Student: The target is a type II toxin-antitoxin system RelE/ParE family toxin from Actinomycetes, possibly just one domain: MSWTVTWEPSAVNATVRHLEEHPETLNEVFEASDLLAEDPKPAGSVPWGSSHRRLRVGRWRILYRIDDVNQTLHIEHVGFTA

The starting design is a 67-residue minibinder: MSTKEQIDEVAEQLEKVHKRIKKDPKSPKINMEVAVLIARARSLLKRWARHKREARRASGGGEEEEQ

Structure prediction before any mutation:
């Protein structure tokens, strides 16, 4: 079962900045989103509030919401931790 | 045009789309545009990292290898 991944406005904005500032490892985020589409609750993810989860990939943190109705994962934030 | 310049162009295009998606966040067309730009960024970042690796090596085996 595969989920659709969409990028919310805040995540799009973050990606613009990351393309400029941390391009060397940014592909880890996109690869992680592929894995989330196949497994929305992987071992490296934790609940974040009532409808969100947060996934850690190296120095990156991905905040997303699971939308069961539309079988869609909404990427809301992508952060980089030094 | 260099790969880095193409990455910068994708960032610029994504910034323009960001302004549009704020107005209409559920638009299937705009979400498709984001997906296309992410895919292009992904491909360009991969190529750029490869170019940096090859430049650092000075001279290698001649052909690209996946790692």

How does it sit?

Tutor: Every structure and binding outcome here comes from computation, not measurement. On the binder's first helix, Ala11 meets target Leu19, Glu15 meets target Val16, and His18 and Ile21 gather around target Pro9. On the second, Val34, Ile38 and Leu45 cover a largely hydrophobic stretch including target Trp7, Leu26 and Phe30. Binder Arg42 and Lys52 form salt bridges with target Asp34 and Glu24, respectively. We compare each mutant with the reference, the best design so far.

Student: Does A11I with R42H leave binding intact?

Tutor: No, it severely impairs predicted binding. Binder Ala11 gains bulk beside target Leu19, and the arginine that pairs with target Asp34 is gone. No reliable pose emerges, so neither change can be singled out.

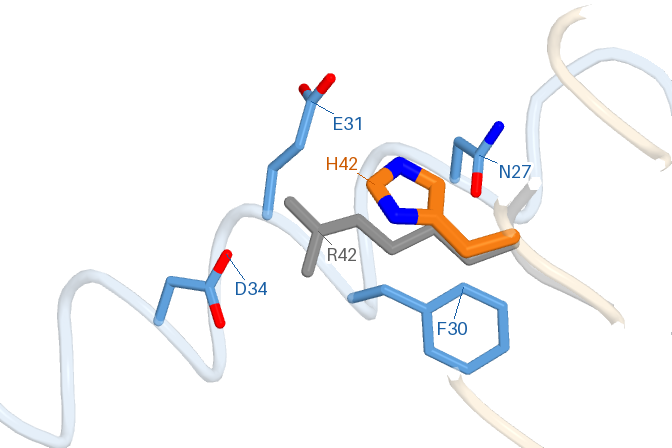
R42H overlaid on the earlier pose, with the old side chain gray, the new one orange, and target Asn27, Phe30, Glu31 and Asp34 blue. Throughout, dashed lines are the polar contacts of just the one model drawn; the discussion ignores those that don't recur across predictions.

Student: Consider E15K with I21L. Does it raise, lower or preserve binding?

Tutor: It raises predicted binding greatly. Binder Lys15 keeps the contact with target Val16 and adds a salt bridge to target Glu20, while Leu21 reaches target Val12 as well as Pro9. Better charge pairing and packing may both contribute, although binder Val34 loses its contacts. Both changes enter the reference.

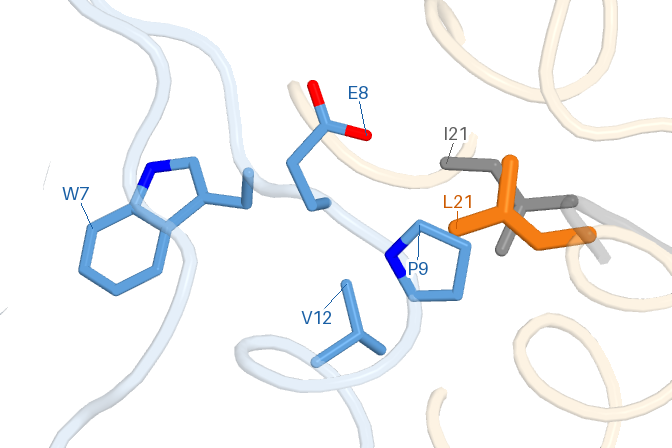
I21L beside target Trp7, Glu8, Pro9 and Val12.

Student: Does L21E with A49L give the target a stronger partner?

Tutor: No, a much weaker one is predicted. Binder Glu21 still touches target Pro9 but loses Val12, while Leu49 gains contacts with target Glu24 and Asn27. A charge on that nonpolar patch may cost more than the added packing returns.

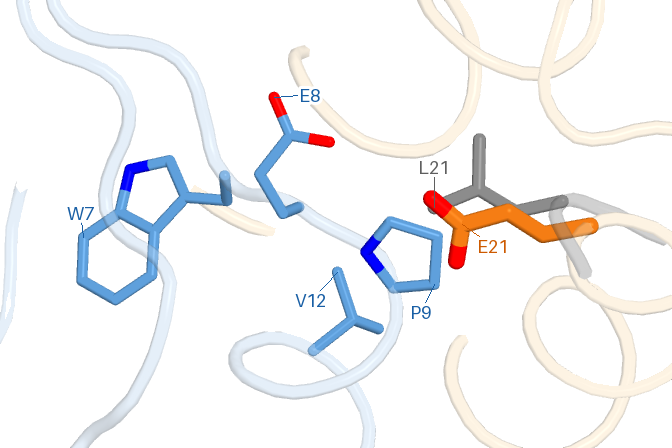
L21E beside target Trp7, Glu8, Pro9 and Val12.

Student: Would dropping K15E with L37F mean missing a better binder?

Tutor: No, predicted binding declines sharply. Reversing the binder's charge at 15 probably turns attraction to target Glu20 into repulsion. But binder Leu37, which has no steady target contact, also changes, and the mutant cannot be placed reliably.

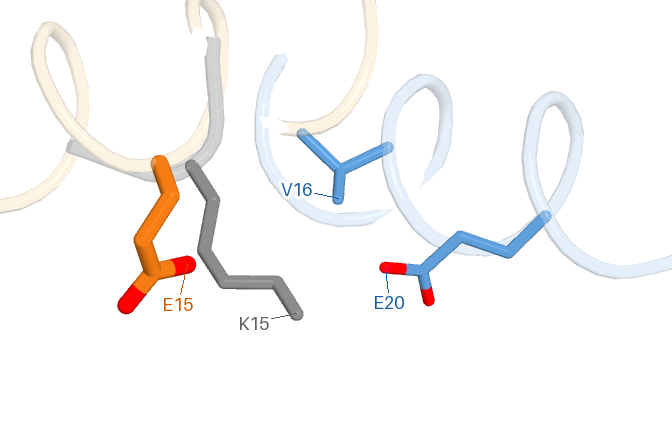
K15E overlaid on the earlier pose, near target Val16 and Glu20.

Student: Does E12I with L14Y make the association less stable?

Tutor: Yes, far less stable in the model, with no dependable pose. Removing binder Glu12 might ease repulsion from target Glu20. However, binder Leu14 only grazes target Val12, Thr15, Val16 and Leu19, and a large, polar-tipped ring may not fit that space.

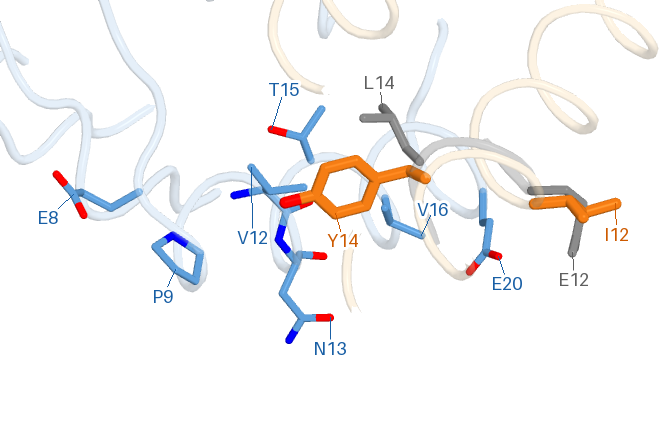
L14Y and E12I overlaid on the earlier pose, near target Val12, Thr15, Val16 and Glu20.

Student: Does binding survive I38F with L45Q?

Tutor: It is predicted to suffer badly. Binder Phe38 adds contacts with target Val12 and Thr15. Gln45 hydrogen-bonds to target Asn27 and the backbone of Pro23 and Glu24, but gives up leucine's packing against target Leu19, Leu26 and Phe30. Those bonds may be poor compensation for hydrophobic burial.

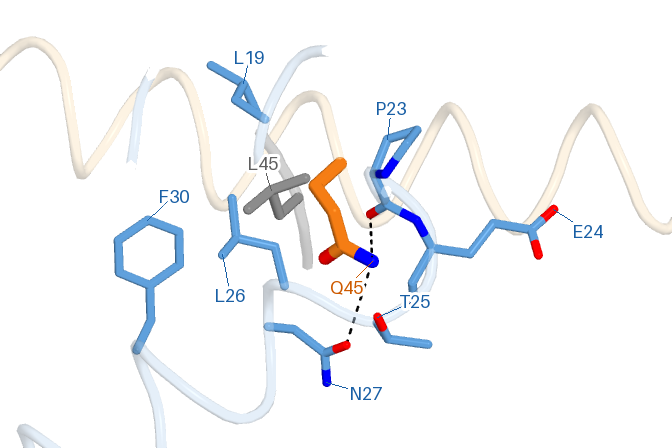
L45Q among target Leu19, Pro23, Glu24, Leu26, Asn27 and Phe30.

Student: Take L14W with A49N. Does binding rise, fall or hold?

Tutor: It falls steeply in the prediction. Binder Trp14 lies against target Val12, Thr15, Leu19 and Phe30, and Asn49 hydrogen-bonds to the backbone of target Glu24. Yet binder Ala41 loses target Leu19 and Leu45 loses target Phe30, so the big ring may displace useful packing.

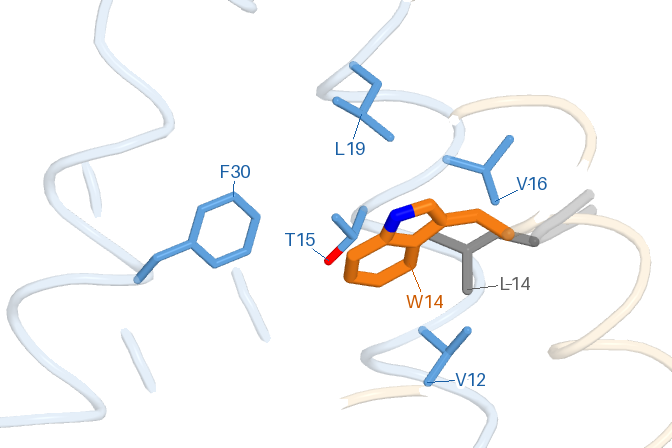
L14W among target Val12, Thr15, Val16, Leu19 and Phe30.

Student: Would L45Q with W48H make a stronger partner?

Tutor: No, the model gives a far weaker one, with an uncertain pose. In the reference, Leu45 covers the patch around target Leu26, and Trp48 rests on target Pro23 and Glu24. Making both more polar plausibly undermines that cover.

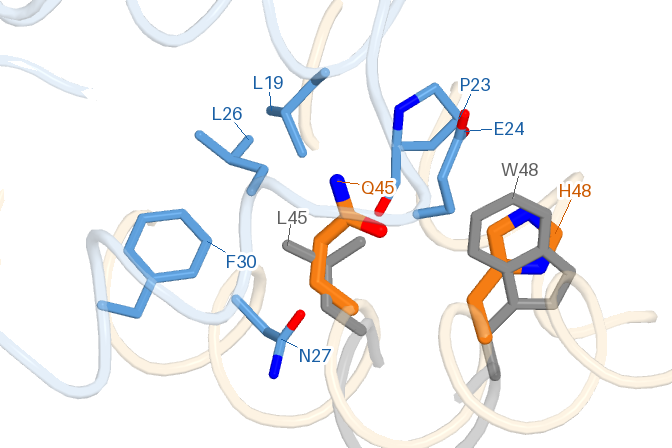
L45Q and W48H near target Leu19, Pro23, Glu24, Leu26, Asn27 and Phe30.

Student: I'm tempted to skip L21I with R42P. Would I miss a better binder?

Tutor: No, computed binding drops heavily, and no trustworthy pose remains. Proline cannot replace binder Arg42's salt bridge to target Asp34 and probably distorts the second helix. The change beside target Pro9 may also contribute.

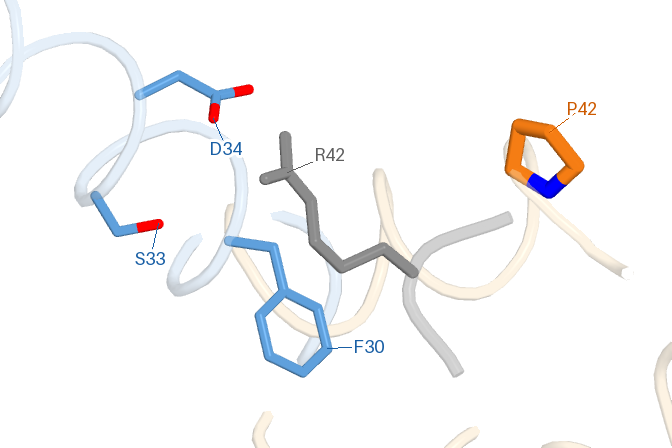
R42P overlaid on the earlier pose, near target Phe30, Ser33 and Asp34.

Student: Does I38V destabilize the association?

Tutor: Yes, it is predicted to be less stable. Binder Val38 touches target Trp7 and Phe30 just as isoleucine does, but with one carbon fewer it presumably fills the space less well.

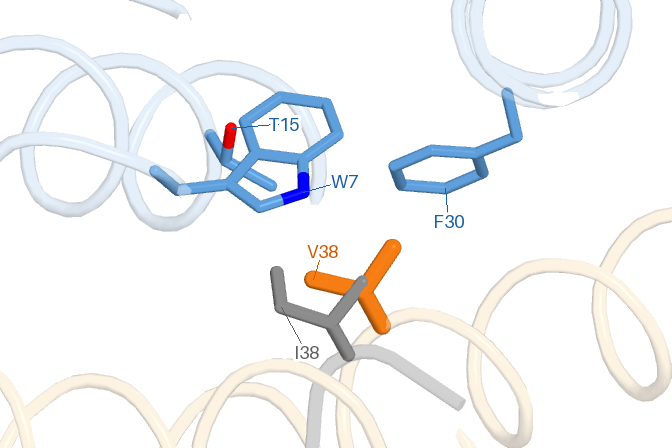
I38V beside target Trp7, Thr15 and Phe30.

Student: Does I7A with L45K leave binding intact?

Tutor: No, modelled binding is greatly impaired, without a convincing pose. Binder Ile7 only brushes target Leu19, whereas Leu45 sits among target Leu19, Leu26 and Phe30. Putting a charge there is the likelier problem, though the changes aren't separated.

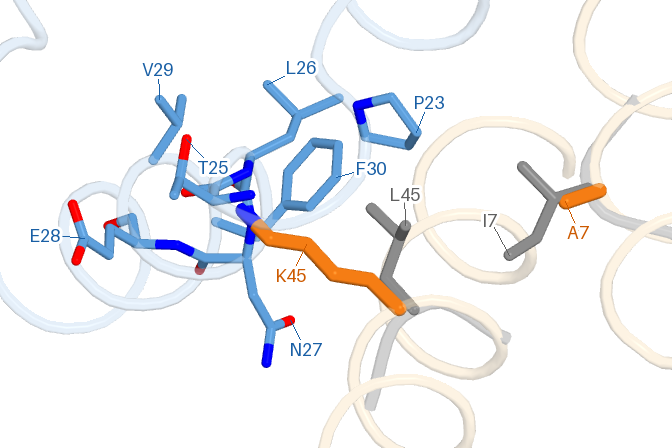
L45K and I7A overlaid on the earlier pose, near target Pro23, Leu26, Asn27 and Phe30.

Student: Consider A11I with H51E. Is binding raised, lowered or preserved?

Tutor: Raised, in the prediction, and both changes join the reference. Binder Ile11 keeps alanine's contact with target Leu19 and extends to Glu20. Elsewhere, binder Lys22 meets target Pro9 and Val34 regains target Trp7 and Val12. Fuller packing is a plausible cause, but binder Glu51 could help even without a steady contact.

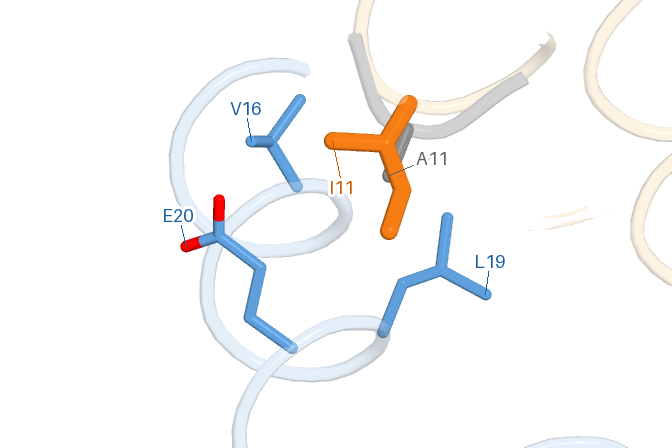
A11I beside target Val16, Leu19 and Glu20.

Student: Does H18V with P25V offer a stronger partner than this reference?

Tutor: No, a weaker one is expected. Binder Val18 retains target Val12 and Asn13 but loses histidine's packing and backbone hydrogen bond with target Pro9. The binder's loop also loses its light touch there and, without Pro25, perhaps some rigidity.

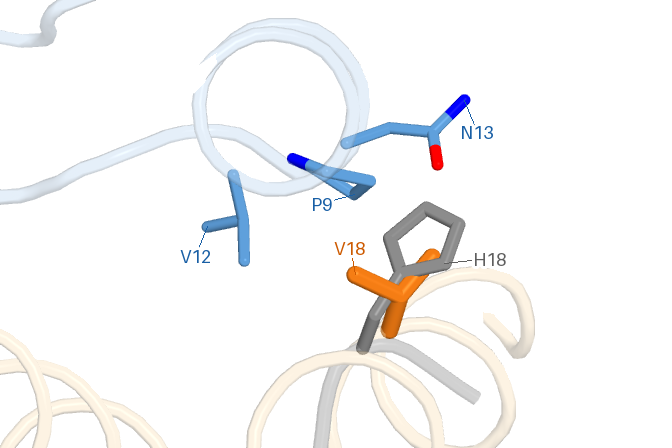
H18V beside target Pro9, Val12 and Asn13.

Student: If I drop L21E with L45I, do I lose a better binder?

Tutor: No, predicted binding is far poorer, and the pose changes. Binder Glu21 loses target Pro9, while Ile45 meets target Val16 and Phe30 instead of Leu19, Leu26 and Asn27. Either the new charge or the altered branching could drive the shift.

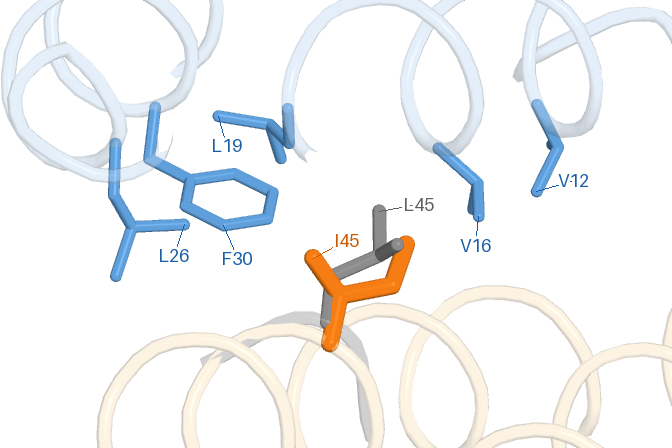
L45I with the old binder overlaid on the new pose, near target Val12, Val16, Leu19, Leu26 and Phe30.

Student: Is the association less stable with I38G and L45A?

Tutor: Yes, much less by computation, and the pose is unresolved. These changes strip away binder side chains covering target Trp7, Phe30, Leu19 and Leu26. Glycine may also loosen the helix.

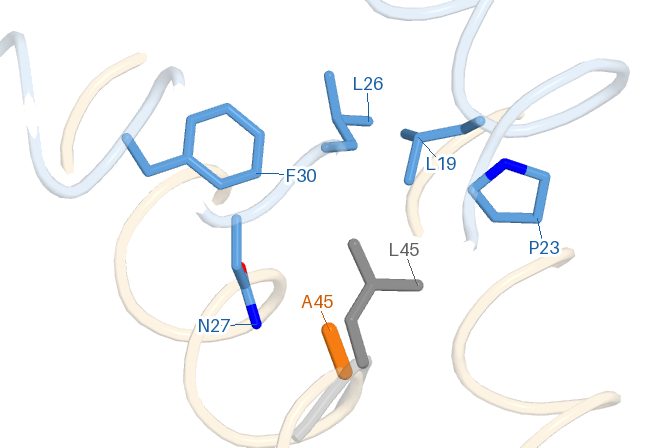
L45A overlaid on the earlier pose, near target Leu19, Pro23, Leu26, Asn27 and Phe30.

Student: Does H18A with W48Q keep binding intact?

Tutor: Yes, predicted binding is essentially untouched, and the reference stays. Binder Ala18 keeps only target Val12, losing the hydrogen bond to target Pro9, and Gln48 loses target Pro23. Those contacts seem dispensable, so the H18V and P25V result may reflect valine's shape or the loop change.

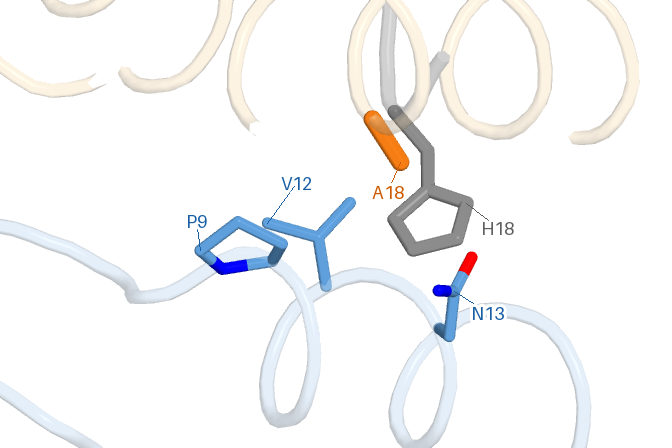
H18A beside target Pro9, Val12 and Asn13.

Student: Does L21I alone raise, lower or preserve binding?

Tutor: It lowers predicted binding. Both side chains touch target Pro9, but binder Lys22 loses that contact and Arg42 loses target Glu31. Isoleucine branches closer to the backbone, which may suit this helical site less well.

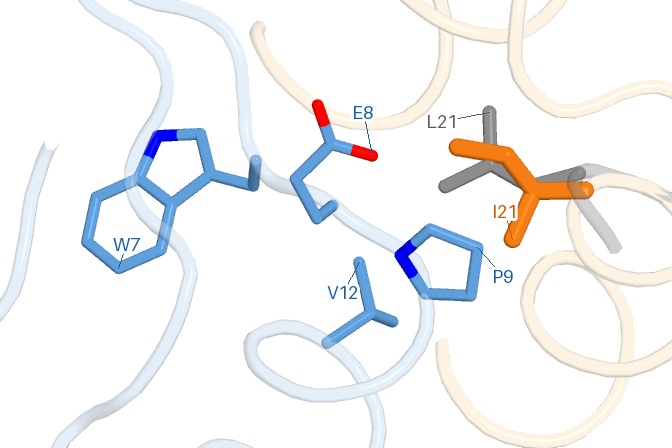
L21I beside target Trp7, Glu8, Pro9 and Val12.

Student: Does R42H alone give the target a stronger partner?

Tutor: Yes, a stronger one in the model, and it becomes the reference. Binder His42 gives up the salt bridge to target Asp34 and a backbone hydrogen bond with target Asn27, yet nestles against target Asn27, Phe30 and Glu31. The compact ring may fit better. R42H with A11I fares very badly on the starting design, so the surrounding sequence evidently matters.

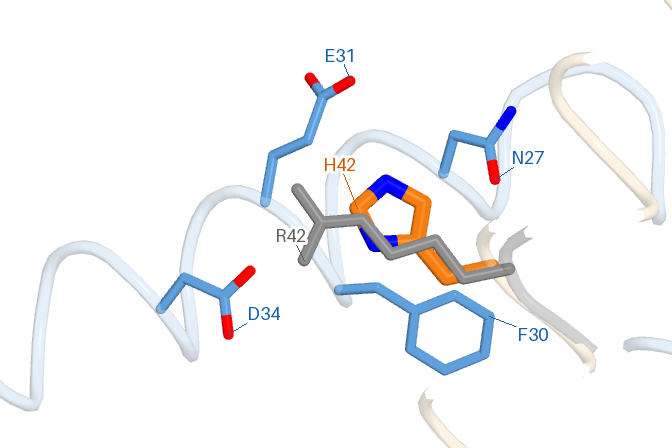
R42H beside target Asn27, Phe30, Glu31 and Asp34.

Student: Would leaving out H42R with K52Q mean missing a better binder?

Tutor: No, predicted binding declines. Binder Arg42 recovers the salt bridge to target Asp34 but loses packing with target Asn27 and Glu31, and Ala41 loses target Phe30. Binder position 52 has no steady contact either way, so this fits a preference for histidine at 42.

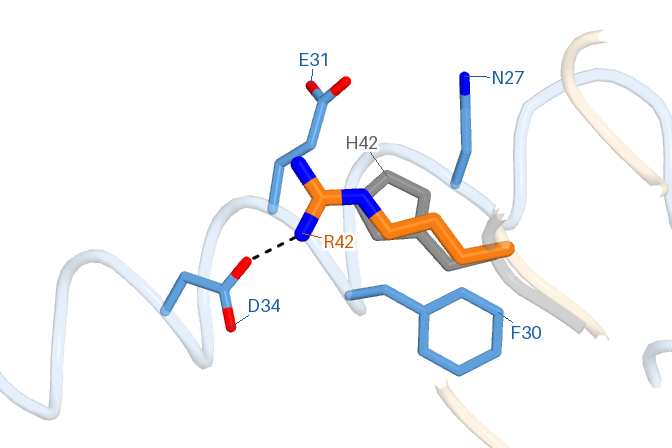
H42R beside target Asn27, Phe30, Glu31 and Asp34.

Student: Which design comes out best overall?

Tutor: The one carrying A11I, E15K, I21L, R42H and H51E. It is predicted to bind far better than the start, with a confidently modelled interface: MSTKEQIDEVIEQLKKVHKRLKKDPKSPKINMEVAVLIARAHSLLKRWAREKREARRASGGGEEEEQ

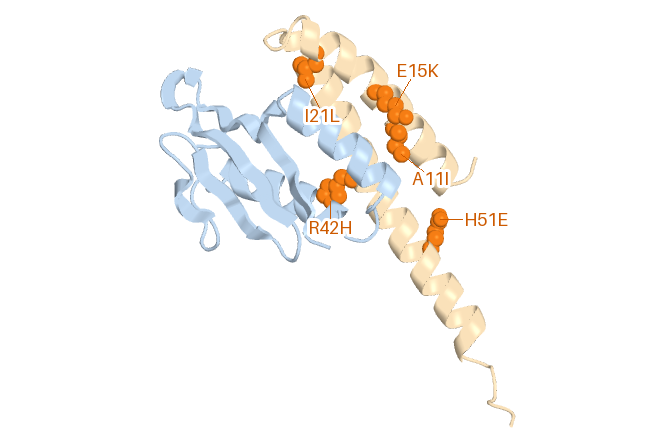
The final complex, with the target pale blue, the binder pale orange, and side chains differing from the start as orange spheres.

Student: So what does this target want from a binder?

Tutor: The predictions favor well-fitted hydrophobic side chains: binder Ile38 against target Trp7 and Phe30, Leu45 against target Leu19 and Leu26, and Leu21 against target Pro9. Around these, they favor Ile11 by target Leu19, a positive Lys15 opposite target Glu20 and, in this setting, a compact His42 by target Phe30. Single changes support the choices at binder positions 21, 38 and 42; the rest are inferred from pairs. Binder His18 and Trp48 appear more negotiable.

On the binder, the predictions argue against acids at 15 or 21, large aromatics at 14, proline at 42, shrinking 38, and polar or small residues at 45. They favor a snug fit on the target's hydrophobic face over simply adding contacts or hydrogen bonds.